The starting design was a 124-residue nanobody that found no well-defined position on its target, a thioredoxin domain-containing protein from a viral metagenome. All structures and binding effects described here were computed, not measured.

Target sequence: MPQPIIEDTISLQAFLDLLKTNQGLIILKFGAEWCGPCKKIEQQVYAGFNQMPMNVQPIIVDVDDSFELYAFLKSKKMVKSIPTLLCYEKGNVSYVPDHVVVGANVDEINTFFQECFNKAKDLLH

Starting nanobody: QVQLQESGGGLVQAGGSLRLSCAASEHIPGVVVEGWFRQAPGKEREFVAAINTKIDTTYYADSVKGRFTISRDNAKRTQYLQMSSLKPEDTAVYYCAAKVASRTRRRSRKFQYWGQGTQVTVSS

Modelled complex:
């Protein structure tokens, strides 16, 4: 069971602070209530998060509420569109993600979560 | 109390253009998103376009990308949806909406302000 999903508004600074205490993976999912493709993958993303080990911190980022964080990452070209998932591994304290998946393709999202799962398991040992 | 009002709807031939306007009766404090939705008869309301008012980032449904443009005029408290290359499947009632920023409560992400709608009919 991973850490509880963070869904509250998160600032850029709060995100950068979380990176410093990351014990495994931090996984961000960027979306919005009005985003159709985001809704299509919602169940898959939630299932993927819930399958992660205890050293994984899932975060759901609403681009309307957490607009400071989204704008920063977009200005750095780390996020271009929604939905997007970003993964940051333990030891990465920069805004540059270790793994990325963009869009709502089921197979690509499954691959992303499998990569994250394997890495998270490795970091537990 | 605060009202959003759409205008600019009507009948247009396929391939034509319309510009919808959405005016607020007064300033709405804390608005972070202004958007457009549409509802065809017998269908659920669907997202069309949105603009984040803090960073001017725009979003579009795939069905309208490249054909529709959302914009705003802060001085007039008005947002616009420019619709071009219209198709019969764009026929619907179009609603404007506005979202005020959520507090730290994790699930309060809904649009709170809605217009009454304006009919757009695209004939073939």
């Amino acid at each position: 069971m991973p850490q509880p999903i963070i869904e509250d508004t998160i600032s850029l600074q709060a995100f950068l602070d979380l990176l410093k205490t990351n014990q495994g993976l931090i996984i961000l999912k960027f979306g919005a209530e009005w985003c159709g493709p985001c809704k299509k993958i919602e169940q898959q993303v939630y299932a993927g998060f819930n399958q992660m080990p205890m050293n994984v911190q899932p975060i759901i980022v609403d681009v309307d509420d957490s607009f400071e964080l989204y704008a920063f990452l977009k200005s750095k070209k780390m996020v271009k569109s929604i939905p997007t998932l970003l993964c940051y591994e333990k030891g990465n304290v920069s805004y540059v993600p270790d793994h990325v998946v963009v869009g709502a393709n089921v197979d690509e999202i499954n691959t992303f979560f499998q990569e994250c799962f394997n890495k998270a398991k490795d970091l537990l040992h | 109390q605060v009202q959003l009002q759409e205008s600019g709807g009507g009948l247009v031939q396929a391939g034509g253009s319309l510009r919808l306007s959405c005016a607020a009766s007064e300033h709405i404090p804390g608005v972070v998103v202004e958007g457009w939705f549409r509802q065809a008869p017998g269908k659920e309301r669907e997202f069309v376009a949105a603009i984040n008012t803090k960073i001017d980032t725009t979003y579009y449904a795939d069905s309208v990308k490249g054909r529709f443009t959302i914009s705003r005029d802060n001085a007039k408290r008005t947002q616009y949806l420019q619709m071009s290359s219209l198709k019969p499947e764009d026929t619907a009632v179009y609603y404007c909406a506005a979202k005020v920023a959520s507090r730290t409560r994790r699930r309060s992400r809904k649009f709170q302000y809605w217009g009454q709608g304006t009919q757009v009919t695209v004939s073939s």

Numbering is sequential along each chain and follows no antibody scheme. Each edit was made to the current lead, initially the starting nanobody.

In round 1, Arg109His in CDR3 gave weaker predicted binding than the starting design. Neither version had a reliable placement, so no contact explained the decline.

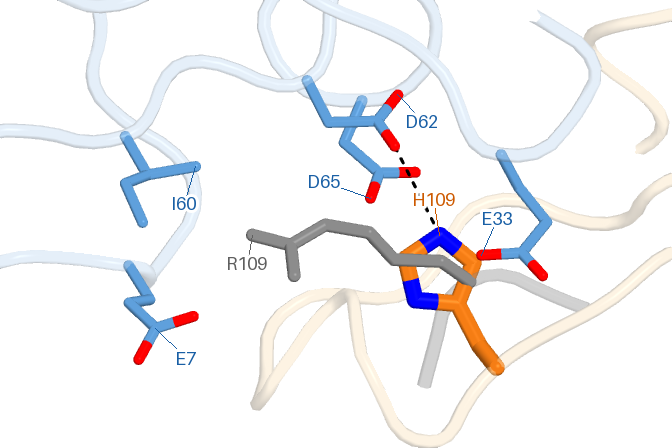
Arg109His is shown with the old side chain in gray, the new one in orange, and target residues, including Glu33, Asp62 and Asp65, in blue. Dashes in these pictures mark polar contacts in a single prediction; the discussion ignores those that don't recur across predictions.

When Tyr59Leu in CDR2 and Arg109Lys in CDR3 were modeled in round 2, the complex was destabilized. The pair removed an aromatic ring and preserved a positive charge, but the interface remained undefined.

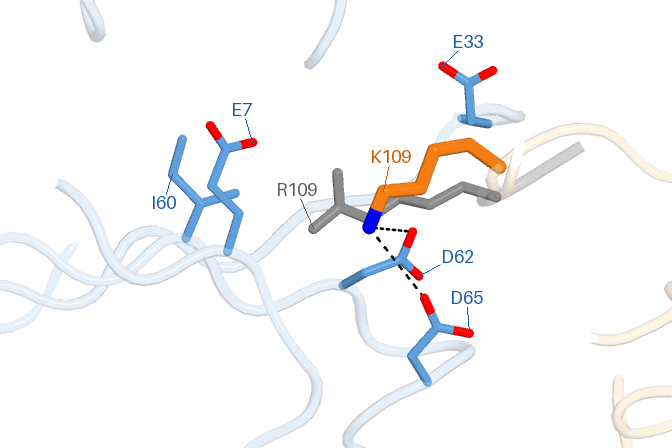
Arg109Lys is shown near target Glu7, Glu33, Asp62 and Asp65.

The round 3 variant, Tyr59Arg with Thr104Met in CDR3, was predicted to bind less well. Adding a positive charge and a flexible nonpolar side chain produced no settled orientation.

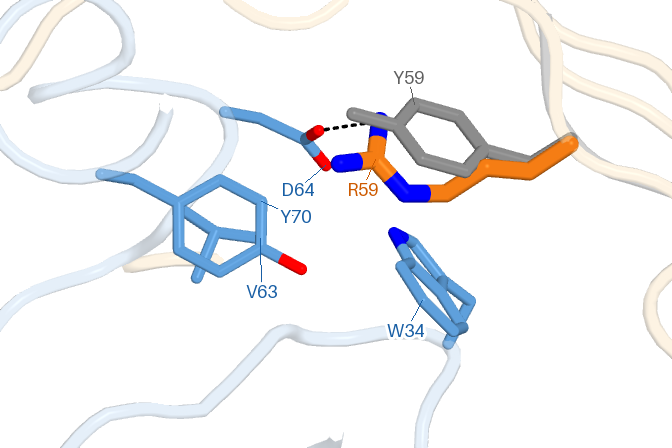
Tyr59Arg is shown with target Trp34, Val63, Asp64 and Tyr70, with the old binder superimposed.

In round 4, Thr104Pro and Arg105Lys diminished predicted affinity. Proline restricts the backbone and lysine retains the charge, but without a trustworthy structure neither effect could be assessed.

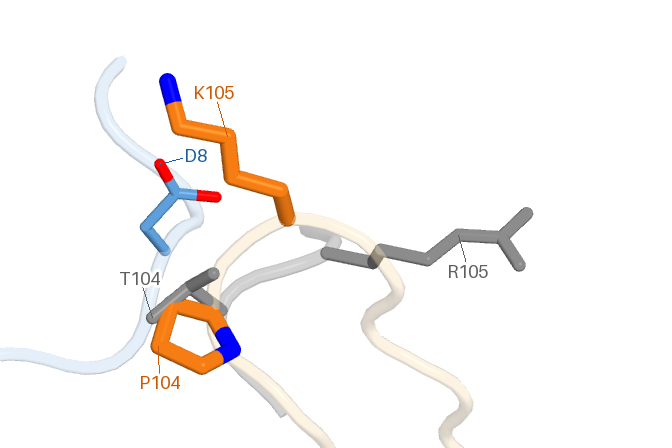
Thr104Pro and Arg105Lys are shown with target Asp8.

Val33His in CDR1, tried in round 5, destabilized the modeled complex. A polar ring replaced a small hydrophobic group, and the binding site stayed uncertain.

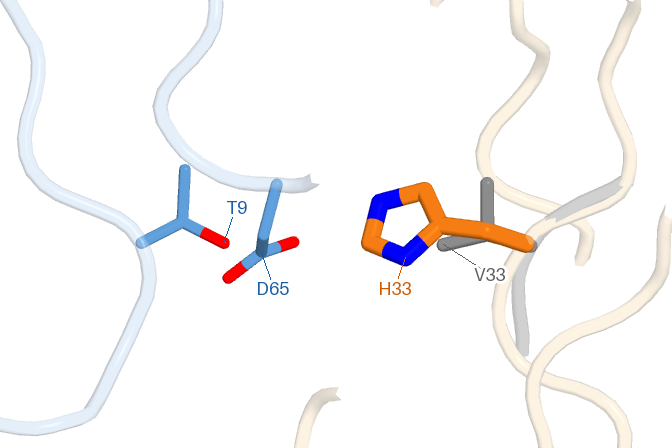
Val33His is shown with target Thr9 and Asp65, with the old binder superimposed.

With Val32Phe in CDR1 and Ser102Thr in CDR3, the round 6 nanobody was expected to bind less tightly. Both side chains grew without establishing a definite interface.

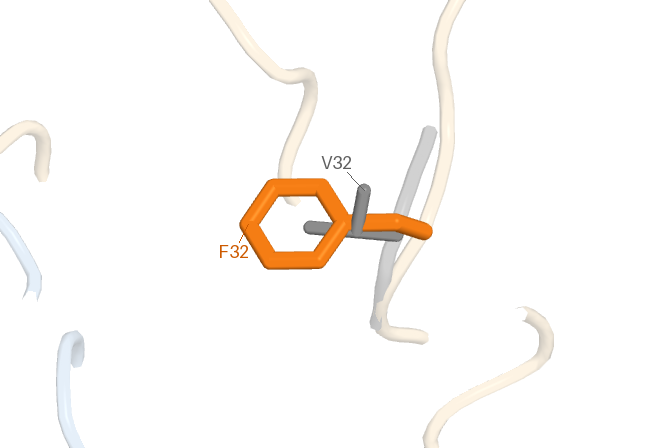
Val32Phe is shown with the old binder superimposed and no target residue close enough to draw.

In round 7, Tyr59Phe and Arg109Asp gave weaker predicted binding. Removing a hydroxyl and reversing a charge left the placement unresolved, and the starting design remained the current lead.

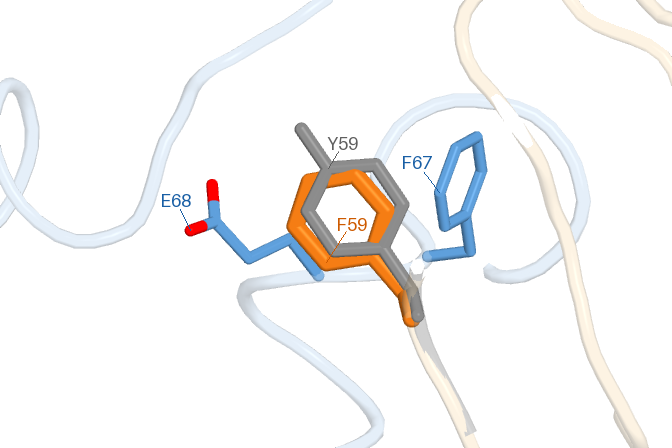
Tyr59Phe is shown with target Phe67 and Glu68, with the old binder superimposed.

When Ala101Pro and Phe111Leu, both in CDR3, were modeled in round 8, the complex was greatly stabilized. A defined interface emerged, with binder Pro101 resting against target Asp65 and Phe67, and binder Leu111 against target Trp34. Proline may have braced the loop while offering its ring to the phenylalanine, and leucine may have fitted the tryptophan better than a rigid aromatic group. Their contributions were not separated, and both were carried forward.

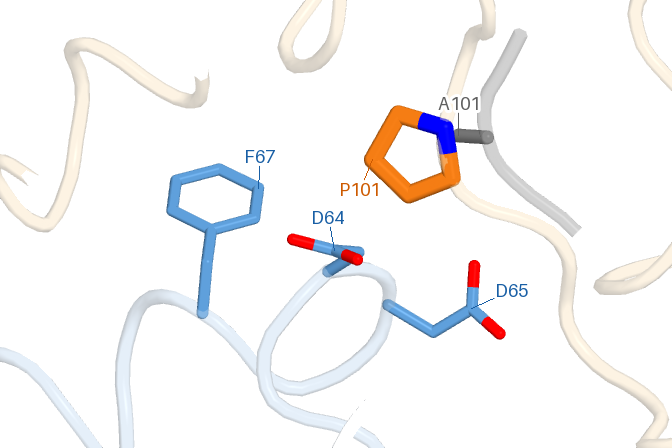
Ala101Pro is shown with target Asp64, Asp65 and Phe67.

The round 9 variant, Thr57Ile in CDR2, was predicted to bind better. Threonine had made no persistent contact, whereas isoleucine lay against target Tyr70 and Ile82. Exchanging a hydroxyl for more hydrocarbon probably suited this hydrophobic patch, and the variant became the current lead.

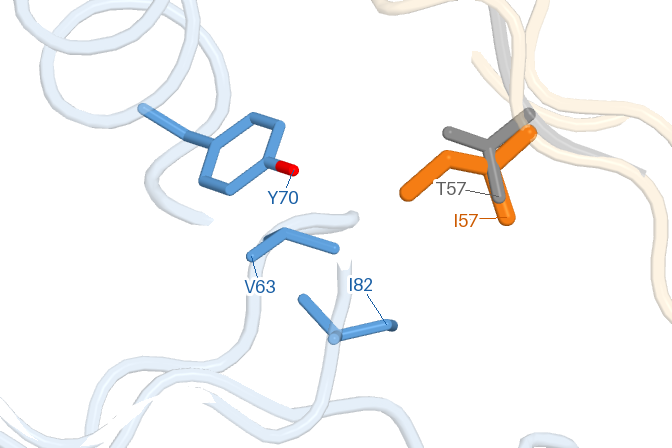
Thr57Ile is shown with target Val63, Tyr70 and Ile82.

In round 10, Asn52Ser and Ile55Val in CDR2 diminished predicted affinity. Serine preserved a hydrogen bond to target Asp64. Valine still met target Phe67 and Tyr70, but lost contact with Val63 and Ala71 and the backbone hydrogen bond to Lys74. Elsewhere, binder Val33 reached target Trp34, while binder Pro101 left target Asp65 and Phe67. The two shorter side chains may together have shifted the nanobody, and the pair was discarded.

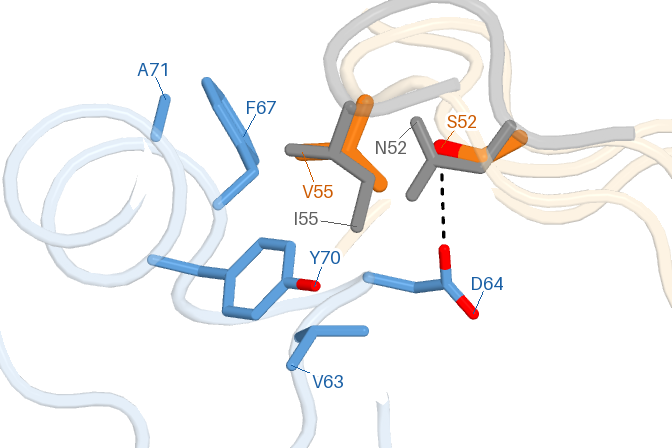
Asn52Ser and Ile55Val are shown with target Val63, Asp64, Phe67, Tyr70 and Ala71.

Asn52Trp and Ile57Leu, in round 11, severely destabilized the modeled complex. Tryptophan traded the hydrogen bond to target Asp64 for contact with Val63. Leucine only grazed target Tyr70 and Lys74, where isoleucine had engaged Tyr70 and Ile82. Binder Lys99 gained a salt bridge to target Asp64, but binder Tyr59 lost its hydrogen bond to that residue and its contact with target Ala32. The backbone bond from binder Ile55 to target Lys74 also disappeared. The bulky indole may have displaced CDR2, although neither edit was tested alone.

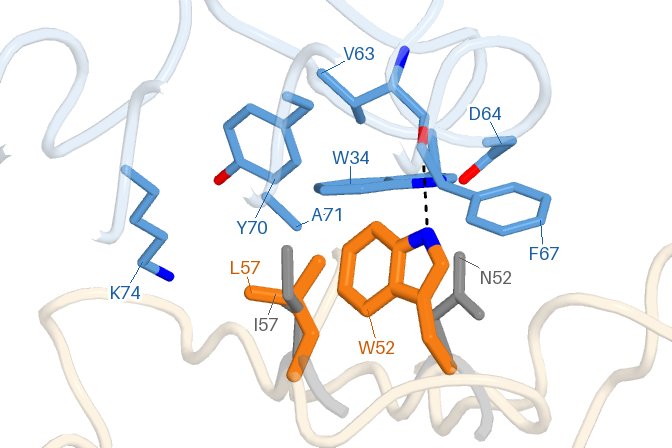
Asn52Trp and Ile57Leu are shown with target Val63, Asp64, Tyr70 and Lys74, with the old binder superimposed.

With Ile55Val and Arg109His, the round 12 nanobody was expected to bind more tightly than the current lead. Valine gave up target Val63 but kept Phe67, Tyr70, Ala71 and the backbone bond to Lys74. Histidine stayed against target Glu33 without arginine's salt bridge. These losses did not explain the gain. Both edits had appeared in poorer variants, suggesting that their effects depended on the surrounding sequence. Both were carried forward.

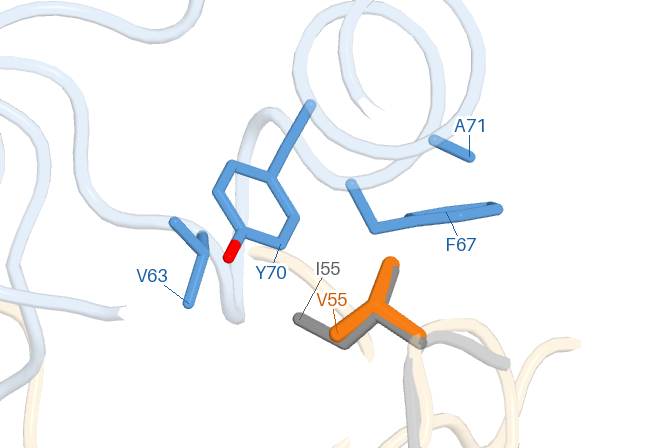
Ile55Val is shown with target Val63, Phe67, Tyr70 and Ala71.

In round 13, Arg103Gln in CDR3 gave roughly equivalent predicted binding. Arginine had only brushed target Asp8 and Thr9, while glutamine formed a hydrogen bond with Thr9 through their backbones. The side chain apparently mattered little, and the edit was not kept.

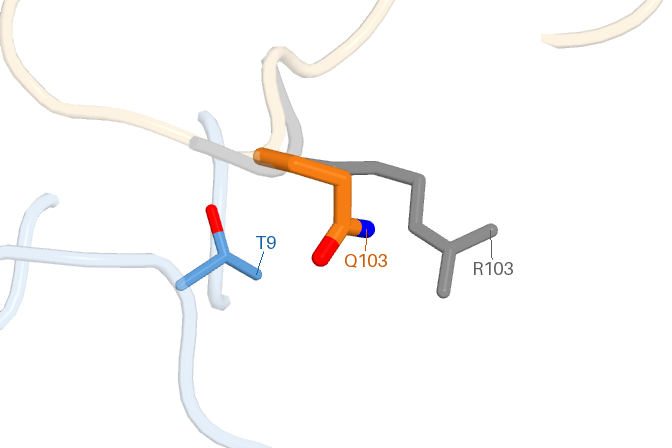
Arg103Gln is shown with target Thr9.

When Arg103Leu and Ser108Pro in CDR3 were modeled in round 14, the stability of the complex was essentially unaffected. The leucine backbone hydrogen-bonded to target Thr9, and binder position 108 moved from glancing contact with target Asp62 and Asp65 to equally faint contact with Glu33. Binder Ala50 and His109 met target Trp34 as binder Lys99 left it, and His109 gained a backbone hydrogen bond to target Glu33. These changes may have offset one another, and the current lead stood.

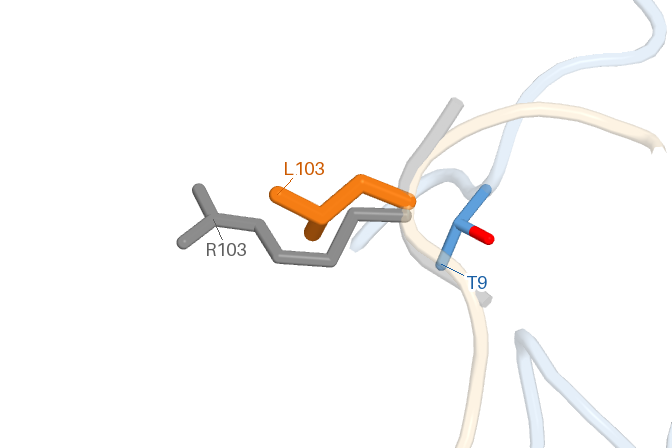
Arg103Leu is shown with target Thr9.

The round 15 variant, Ser108Pro alone, was predicted to bind far worse. Serine had scarcely reached the target, yet its replacement left the nanobody without a reliable placement. Proline may have distorted CDR3 in a way that Arg103Leu had relieved, but the contacts did not show how.

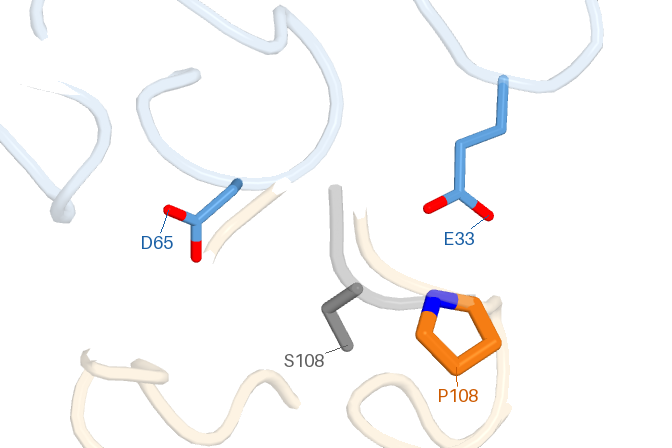
Ser108Pro is shown with target Glu33 and Asp65.

In round 16, Val100Leu and Arg107Pro in CDR3 diminished predicted affinity. Neither position consistently touched the target before or after, and binder Ala50 gained contact with target Trp34. The contacts left the decline unexplained, although altered loop shape was a possibility.

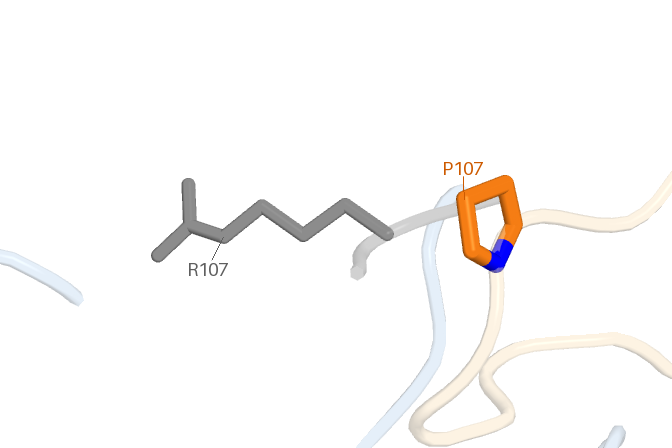
Arg107Pro is shown with the old binder superimposed and no target residue close enough to draw.

Ile57Ser and Thr104Gly, in round 17, strongly destabilized the modeled complex. Serine only skimmed target Tyr70 and Lys74, forfeiting isoleucine's fit against Tyr70 and Ile82. Binder position 104 remained marginal near target Asp8, while binder Pro101 lost target Asp65. Lost hydrophobic contact was a plausible cause, consistent with round 9, though glycine may also have loosened CDR3.

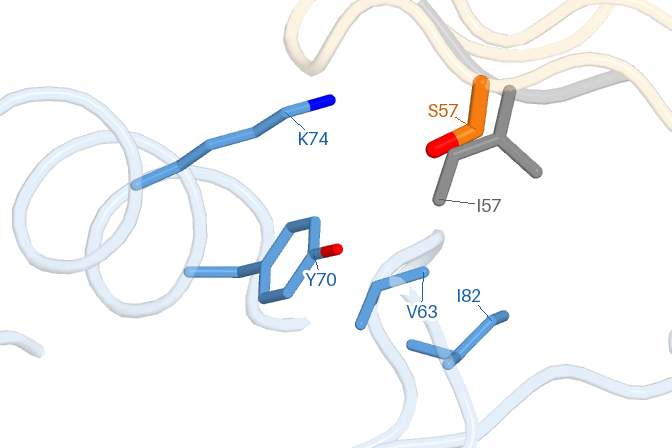
Ile57Ser is shown with target Val63, Tyr70, Lys74 and Ile82.

With Lys99Ser and Ser108Lys in CDR3, the round 18 nanobody was expected to bind much less tightly. Binder Lys99 had lain against target Trp34 and formed a salt bridge with Asp65, and the short serine did neither. The new lysine only grazed target Glu33, so preserving the loop's net charge apparently could not replace those interactions. Neither edit was isolated.

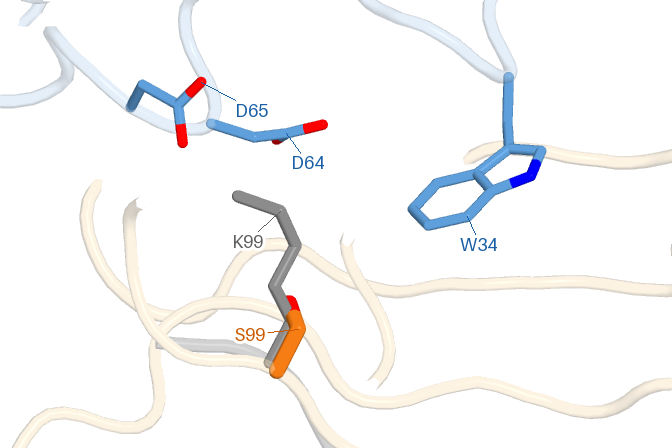
Lys99Ser is shown with target Trp34, Asp64 and Asp65.

The best design was that of round 12, carrying Ile55Val, Thr57Ile, Ala101Pro, Arg109His and Phe111Leu. It had a confidently modeled interface and far better predicted binding than the start.

Final nanobody: QVQLQESGGGLVQAGGSLRLSCAASEHIPGVVVEGWFRQAPGKEREFVAAINTKVDITYYADSVKGRFTISRDNAKRTQYLQMSSLKPEDTAVYYCAAKVPSRTRRRSHKLQYWGQGTQVTVSS

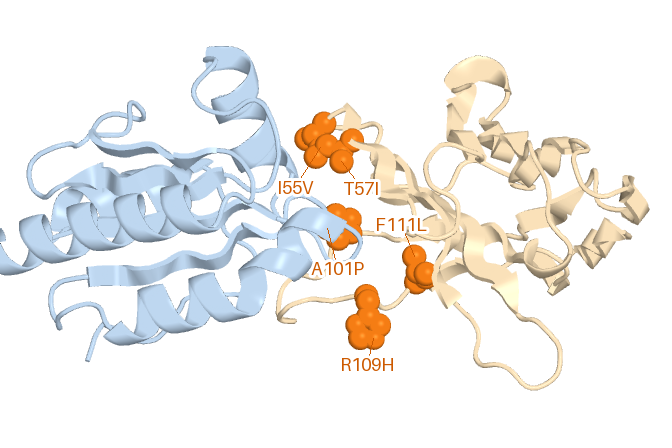
The final complex is shown with the target in pale blue, the binder in pale orange, and side chains that differ from the start as orange spheres.

Overall, the predictions favored nonpolar cover for the target's aromatic residues and well-placed polar partners for its aspartates. Target Trp34 was surrounded by binder Tyr59, Lys99, Leu111 and the framework residues Phe37 and Phe47. The target helix bearing Phe67, Tyr70 and Ala71 was covered by binder Val32, Lys54, Val55, Ile57 and Pro101. Target Asp64 took hydrogen bonds from binder Asn52 and Tyr59, while target Asp65 paired with binder Lys99 and the Ser102 backbone. Binder His109 rested against target Glu33.

In the binder, the preferred combination was proline at 101 with leucine at 111, isoleucine at 57, valine at 55 with histidine at 109, a compact amide at 52 and a long cationic side chain at 99. Of these, only Ile57 was supported by a single edit, and position 103 was tolerant. The predictions disfavored variants that put bulk at 52, weakened the hydrophobic contact at 57, shortened Lys99 or introduced proline at 108 on its own.